The target was a YCII-related domain-containing protein from Cohnella, and the sequence used may represent a single domain of it. The binding site was a largely helical surface with adjoining loops, where charged side chains lay alongside hydrophobic ones.

Target sequence: MADFIVELPVLDASKAEKHLKAHIEFLDRLRESGVVLANGRFADGSGGLVIYRGESRESVQELVERDPFVANGVRSYIIREWLAKWGAGPSAARDLSGH

The binder was a 126-residue nanobody (VHH), with three complementarity-determining regions (CDRs) on a supporting framework.

Starting sequence: QVQLVESGGGLVQAGGSLRLSCAASGNIDDIITRGWYRQTPGSQRELVATIIAGPGGKAGNTNYVDSVKGRFTISGDNAKNTVYLQMSSLKPEDTAVYYCNLYTVNSRTGKPYDYWGQGTQVTVSS

Folding the sequences together gives this model.
Amino acid sequence: MADFIVELPVLDASKAEKHLKAHIEFLDRLRESGVVLANGRFADGSGGLVIYRGESRESVQELVERDPFVANGVRSYIIREWLAKWGAGPSAARDLSGH
Amino acid sequence: QVQLVESGGGLVQAGGSLRLSCAASGNIDDIITRGWYRQTPGSQRELVATIIAGPGGKAGNTNYVDSVKGRFTISGDNAKNTVYLQMSSLKPEDTAVYYCNLYTVNSRTGKPYDYWGQGTQVTVSS
Repeated sequence: MADFIVELPVLDASKAEKHLKAHIEFLDRLRESGVVLANGRFADGSGGLVIYRGESRESVQELVERDPFVANGVRSYIIREWLAKWGAGPSAARDLSGH
Repeated sequence: QVQLVESGGGLVQAGGSLRLSCAASGNIDDIITRGWYRQTPGSQRELVATIIAGPGGKAGNTNYVDSVKGRFTISGDNAKNTVYLQMSSLKPEDTAVYYCNLYTVNSRTGKPYDYWGQGTQVTVSS
């Protein structure tokens, strides 16, 4: 298992409203399954970030391509393996509404 | 029109075991997750266990709610769109209606589909 940073830059913001609910549900389900560790929007509106945990870049890419925002051209994606060091820090400050 | 059918529920004494089964009436492609959820009257449906799709559609990692870890095991048969829940060391607090779930996103369109069974009652007597 490895950790991956997946950036989701905006491609076509005009499509976002149509696919937003499906995108949120997709990320909610993947967080439930433990595959998505965290996700959220960048405050500047340029897109979002999703932290995946998967067996390989290929397995993560297969899931990322099924994100409704990616599949419908709302956002693109950039996947980088991240050799993360996790703090002991508080989980309570986490934003649970992310997309 | 695909339907999910749960079976294997019933009444069992505390410390006992049950095996829940779920089968789809037809083929479902592109499954992302298979899961079991449970619900008691007056509460929201809660996750029990999931299997995420692995590379090339093979079964991937499992995840469990903390209260069932070490006691419940989720498994599935990818070829038949089935999911199972082996429940051991059952406790009265496990009493609930158990629902199977299959979640998919069409790989060509990005359109999600969420399939739920009708539920099977599990009752654990003290």

Residues were numbered sequentially along each chain, not by an antibody convention. All structures and binding effects were computed, and none was measured. Each trial made one mutation in the running best and was compared with it, beginning with the starting design.

In trial 1, predicted affinity for the target after mutating tyrosine 103 to phenylalanine was reduced. Without its hydroxyl, this CDR3 ring still lay against target Phe26 and Arg29, and it also reached Leu30. However, the nanobody moved, and its Tyr37 and Asn63 lost their hydrogen bonds to target Glu32. New framework contacts with target Ser33 apparently did not compensate, and tyrosine was retained.

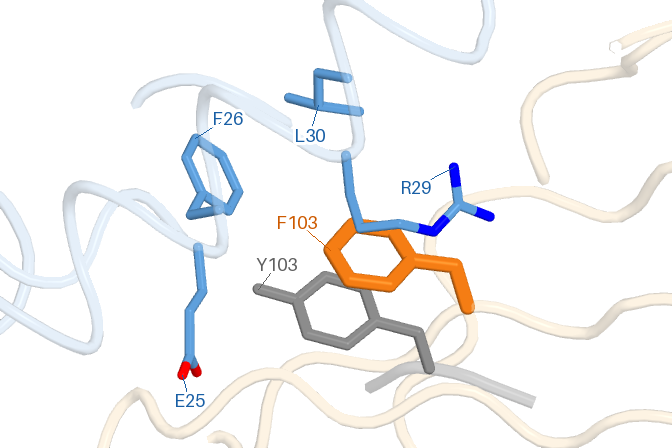
Tyrosine 103 to phenylalanine near target Phe26, Arg29 and Leu30, with the old side chain gray, the new one orange and target residues blue. Here and below, any dashes link polar atoms that lie close in one sampled model; a bond that most other predictions lack is treated as absent in the text.

In trial 2, the prediction flagged proline 55 to leucine as making little difference to affinity. The CDR2 proline had rested against target Ser59, and leucine extended this contact to Glu62, while binder Ile32 lost touch with target Phe26. Extra hydrocarbon beside polar residues probably offered little, and the mutation was not adopted.

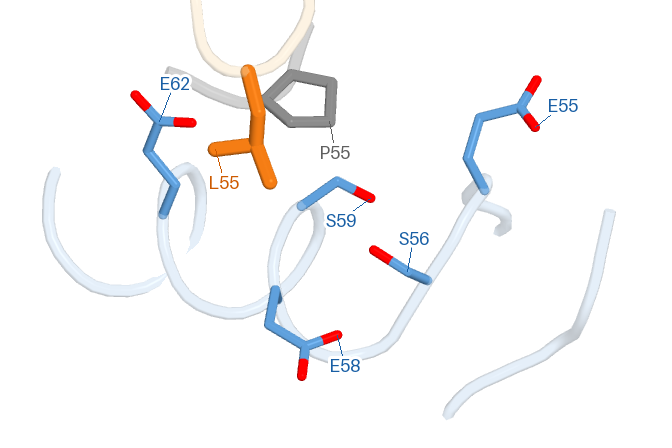
Proline 55 to leucine, with target Glu58, Ser59 and Glu62.

Trial 3 modeled threonine 33 to isoleucine, which appeared to enhance binding. The CDR1 threonine had only grazed target Arg29 and Ser33, whereas isoleucine fitted against both and against Leu30. A larger nonpolar side chain plausibly suited the leucine and the aliphatic stem of the arginine. The nanobody also repositioned, exchanging its hydrogen bonds to target Glu32 for one from binder Thr50 to the target Ser33 backbone. This variant became the running best.

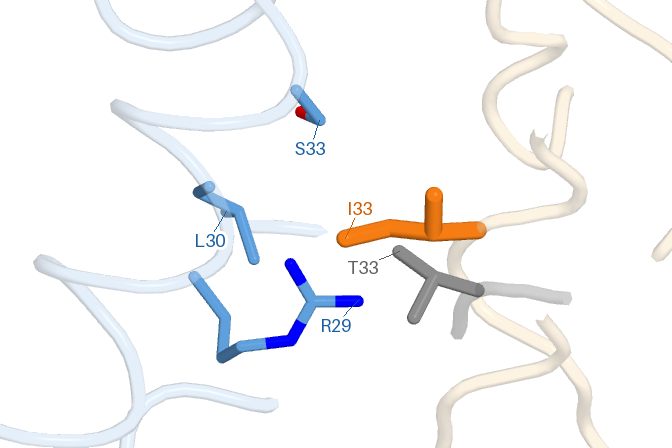
Threonine 33 to isoleucine, with target Arg29, Leu30 and Ser33.

In trial 4, computed affinity after mutating valine 105 to tyrosine was greatly reduced. The CDR3 valine had contacted target Phe26 and made a backbone hydrogen bond to Arg66. Tyrosine instead hydrogen-bonded to target His19 and lay against His19, Ala22 and Pro68. The binder was displaced, and its Asp30 also lost a backbone bond to target Arg66. The ring was probably too large for the original arrangement, and valine was kept.

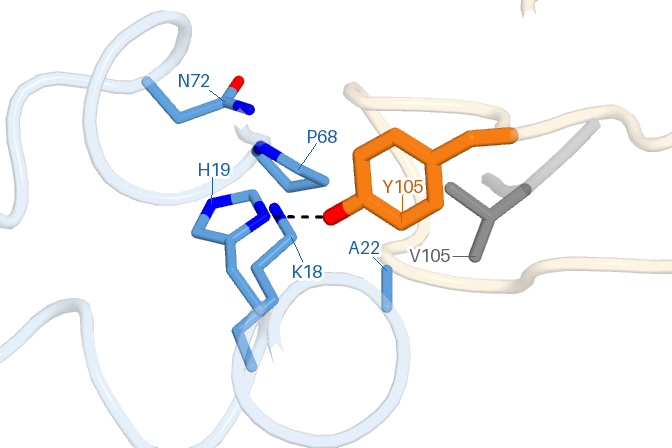
Valine 105 to tyrosine, with target His19, Ala22 and Pro68 and the old binder overlaid on the new pose.

In trial 5, asparagine 101 to threonine was flagged for a large predicted loss of affinity. The CDR3 asparagine had hydrogen-bonded to target Arg29, which threonine scarcely reached. An amide oxygen is a good acceptor for arginine, and the shorter, branched side chain presumably could not place its hydroxyl equivalently. The mutation was discarded.

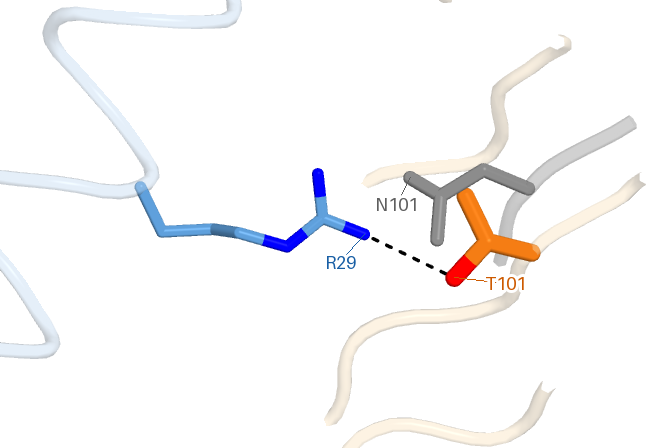
Asparagine 101 to threonine, with target Arg29.

Trial 6 modeled aspartate 114 to proline, which appeared to impair binding severely. The CDR3 aspartate had formed a salt bridge with target Arg29, while proline only brushed Arg29 and Glu25. Loss of the charge pair was a likely cause, although proline may also have distorted the loop. Aspartate was retained.

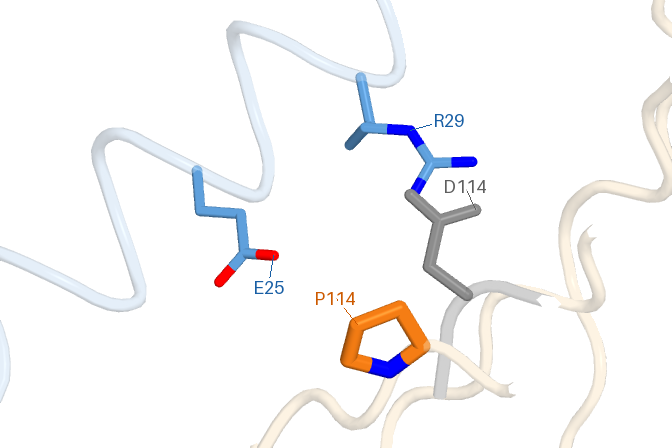
Aspartate 114 to proline, with target Glu25 and Arg29.

In trial 7, predicted affinity after mutating asparagine 101 to serine was lower. The hydrogen bond to target Arg29 disappeared, and serine found no lasting partner. Binder Ile33 also withdrew from target Leu30 and Ser33. As with threonine, a short hydroxyl side chain did not appear to substitute for the amide, although the contacts did not explain why serine cost less. Asparagine stayed.

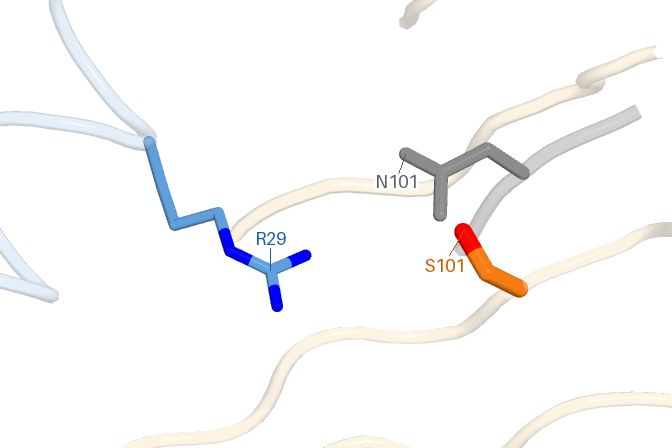
Asparagine 101 to serine, with target Arg29.

In trial 8, tyrosine 103 to phenylalanine, now alongside Ile33, was flagged for a predicted loss of affinity. Both rings lay against target Arg29, but the variant lacked the backbone hydrogen bond from binder Gly56 to target Glu62. Tyrosine was thus preferred in both backgrounds and was kept. Its hydroxyl had no identified partner on the target, so the reason remained unclear.

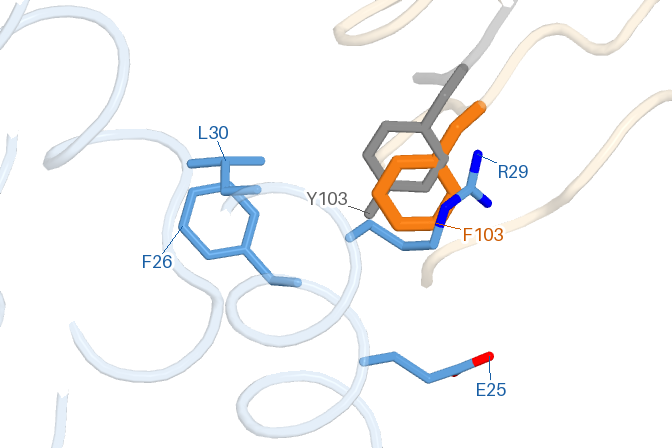
Tyrosine 103 to phenylalanine, with target Glu25, Phe26, Arg29 and Leu30.

Trial 9 modeled glycine 110 to arginine, which appeared to weaken binding greatly. The CDR3 glycine had been in marginal contact with target Ala22 and Pro68. Arginine settled against target Ala71 and Asn72, but the nanobody changed position, and its Ile33, Leu47 and Thr50 lost contacts with target Ser33. The loop may have needed glycine's small size or backbone freedom, and the mutation was dropped.

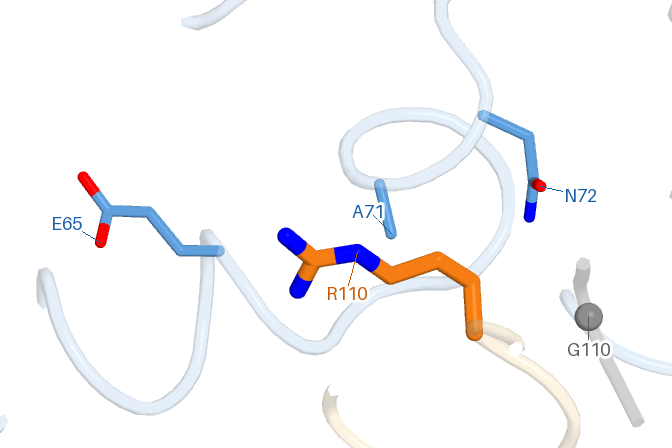
Glycine 110 to arginine, with target Glu65, Ala71 and Asn72 and the old binder overlaid on the new pose.

In trial 10, computed affinity after mutating threonine 104 to isoleucine was reduced. The CDR3 threonine had hydrogen-bonded to target Arg66, whereas isoleucine, which has no polar side-chain group, made no persistent contact. The substitution that had helped at position 33 here removed a polar interaction without adding packing, which probably explained the difference. Threonine was retained.

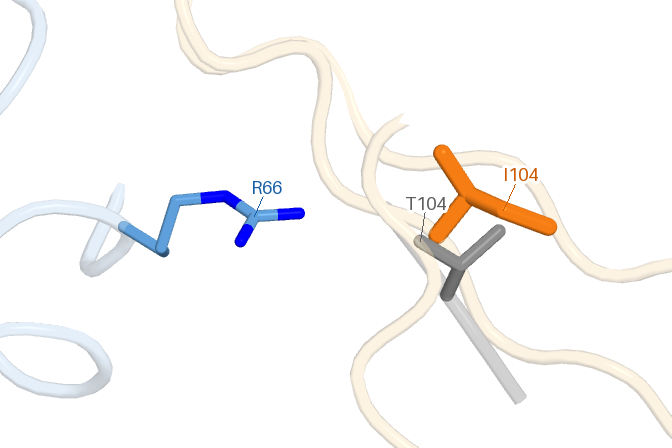
Threonine 104 to isoleucine, with target Arg66.

In trial 11, the prediction flagged asparagine 101 to proline for a large loss of affinity. Proline gave up the hydrogen bond to target Arg29 and hardly contacted it. Further along CDR3, Thr104 lost its bond to target Arg66, and backbone bonding to target Asn72 passed from Ser107 and Arg108 to Thr109. Every replacement at position 101 had lost the Arg29 bond, suggesting that it mattered, and asparagine was again kept.

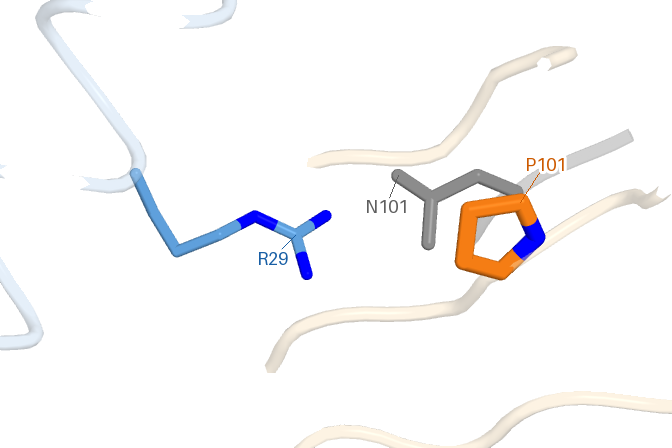
Asparagine 101 to proline, with target Arg29.

Trial 12 modeled aspartate 30 to leucine, which appeared to impair binding severely. The CDR1 aspartate had made a backbone hydrogen bond to target Arg66. The variant could not be placed reliably on the target, so its contacts could not be interpreted. Leucine could in principle have kept a backbone bond, so the aspartate, which was retained, may also have contributed through charge or loop shape.

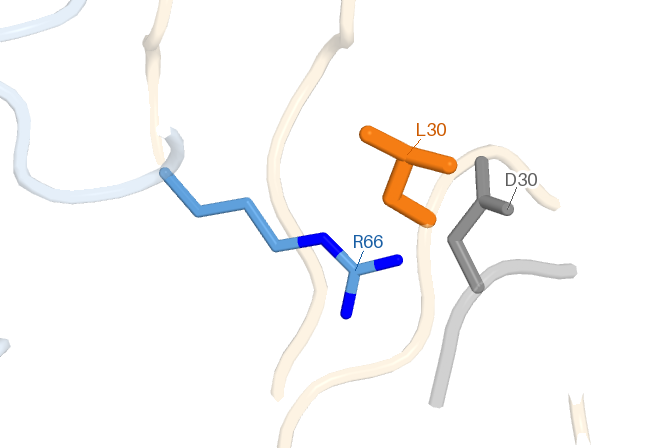
Aspartate 30 to leucine, with target Arg66.

In trial 13, predicted affinity after mutating glycine 56 to tyrosine was reduced. The backbone of this CDR2 glycine had hydrogen-bonded to target Glu62, with which tyrosine kept only faint contact. The bulky residue may have disfavored the loop conformation that presented the backbone, and it was not carried forward.

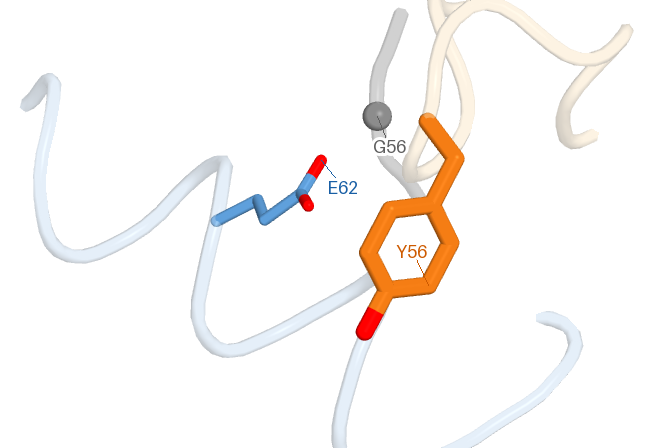
Glycine 56 to tyrosine, with target Glu62.

In trial 14, isoleucine 52 to valine was flagged for a predicted gain in affinity. The CDR2 isoleucine had contacted target Val35 and Leu63. Valine, though one carbon smaller, kept both and added Leu30, suggesting a closer fit to this hydrophobic patch. Framework contacts moved from target Ser33 toward Glu32 and Val35. Binder Tyr37 regained its hydrogen bond to target Glu32, but it had also done so in many poorer variants, so that bond alone was an unlikely explanation. This design became the running best.

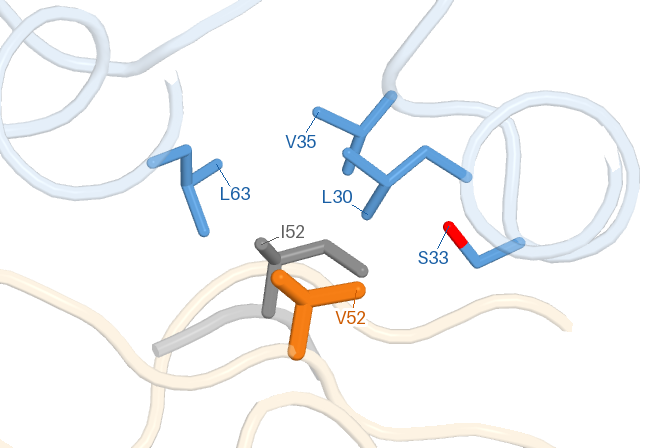
Isoleucine 52 to valine, with target Leu30, Ser33, Val35 and Leu63.

Trial 15 modeled glycine 110 to phenylalanine, which appeared to weaken binding sharply. Glycine now sat loosely beside target Pro68, Ala71 and Asn72. The ring rested on Ala71, but neighboring binder Thr109 lost its backbone hydrogen bond to target Asn72. Charged and aromatic replacements had both fared badly, consistent with a need for compactness or flexibility, and glycine stayed.

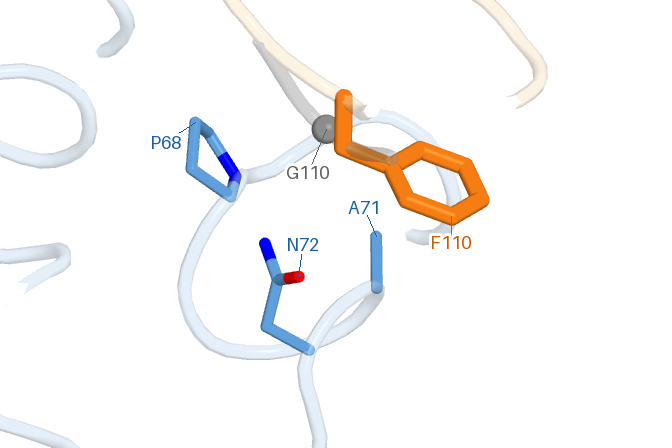
Glycine 110 to phenylalanine, with target Pro68, Ala71 and Asn72.

In trial 16, computed affinity after mutating serine 107 to asparagine was essentially unchanged. The CDR3 serine had only skimmed target Arg66, whereas the longer asparagine contacted it and formed a hydrogen bond. Binder Gly56 meanwhile lost its bond to target Glu62, which may have offset the gain. The mutation was not adopted.

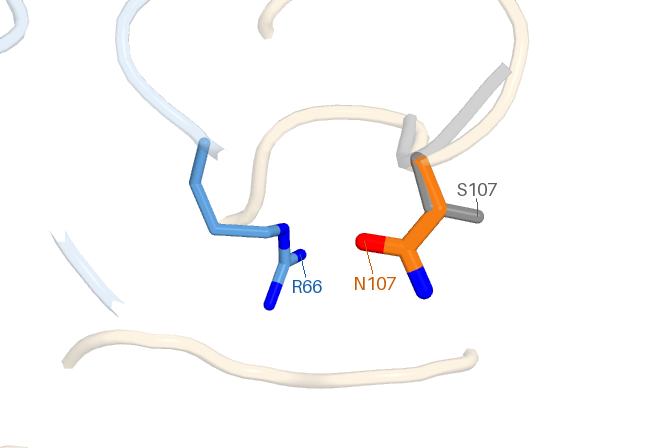
Serine 107 to asparagine, with target Arg66.

In trial 17, tyrosine 103 to arginine was flagged for a large predicted loss of affinity. Tyrosine had lain across target Glu25, Phe26 and Arg29, and the variant yielded no trustworthy binding geometry. Removing the ring and placing a positive charge near target Arg29 could both have been unfavorable, although no contacts were available to confirm this. Tyrosine was retained.

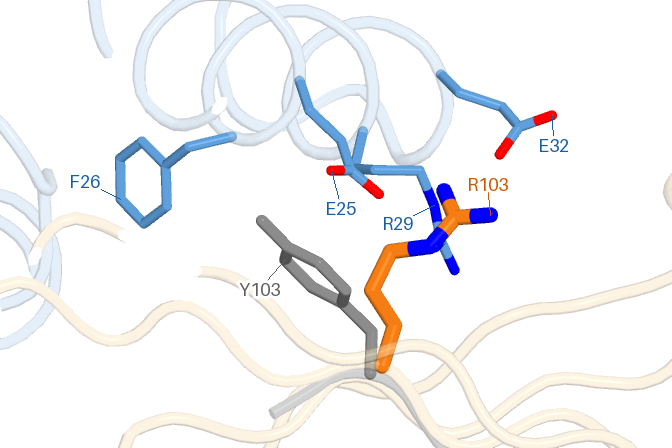
Tyrosine 103 to arginine, with target Glu25, Phe26, Arg29 and Glu32 and the variant overlaid on the earlier design's pose.

Trial 18 modeled isoleucine 32 to valine, which appeared to impair binding. The CDR1 isoleucine had leaned against target Arg66, and valine no longer maintained any contact. Binder Ile31 took up contacts with target Glu62, Leu63 and Arg66, but binder Asp30 lost its bond to Arg66 and binder Val52 left target Leu30 and Val35. The carbon that had been dispensable at position 52 seemed necessary here, and isoleucine was kept.

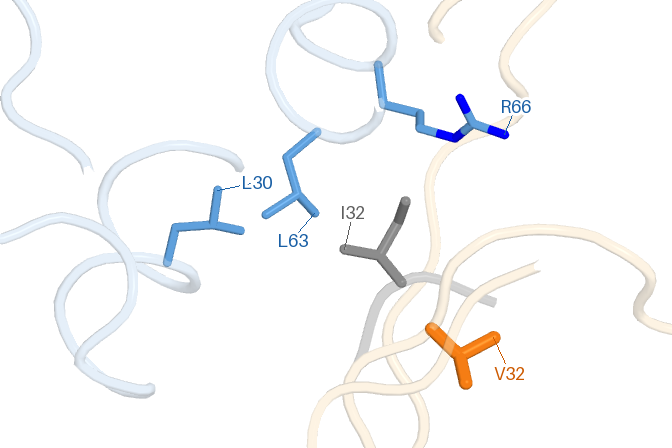
Isoleucine 32 to valine, with target Leu30, Leu63 and Arg66.

The best design overall was that of trial 14, which combined threonine 33 to isoleucine with isoleucine 52 to valine. It was predicted to bind far better than the starting design, and its interface was modeled with confidence.

Final sequence: QVQLVESGGGLVQAGGSLRLSCAASGNIDDIIIRGWYRQTPGSQRELVATIVAGPGGKAGNTNYVDSVKGRFTISGDNAKNTVYLQMSSLKPEDTAVYYCNLYTVNSRTGKPYDYWGQGTQVTVSS

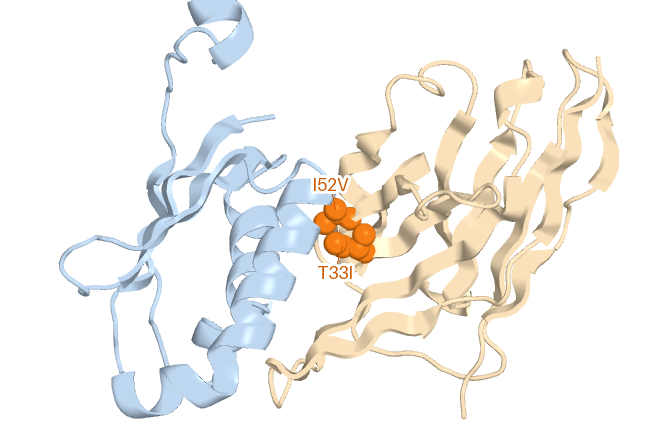
The final complex, with the target pale blue, the binder pale orange and the side chains that differ from the start as orange spheres.

Overall, the predictions favored closely fitted aliphatic side chains over target Leu30, Val35 and Leu63, supplied by binder Ile33 and Val52. Around target Arg29, they favored an amide at binder position 101, a negative charge at 114 and tyrosine at 103, whose ring also covered target Phe26. Near target Arg66, they favored binder Asp30, Ile32, Thr104 and a compact Val105, with positions 30 and 105 bonding through the backbone. Glycine was preferred at binder positions 56 and 110, where it accompanied backbone bonds to target Glu62 and Asn72. Framework Tyr37, Leu47 and Asn63 completed the interface at target Glu32 but were not themselves tested.

The predictions disfavored removing the partners of target Arg29, placing arginine at binder position 103, making positions 30 or 104 hydrophobic, shortening 32, and adding bulk at 56, 105 or 110. Binder positions 55 and 107 tolerated the substitutions tried without benefit, so a new contact was not in itself enough to raise predicted affinity.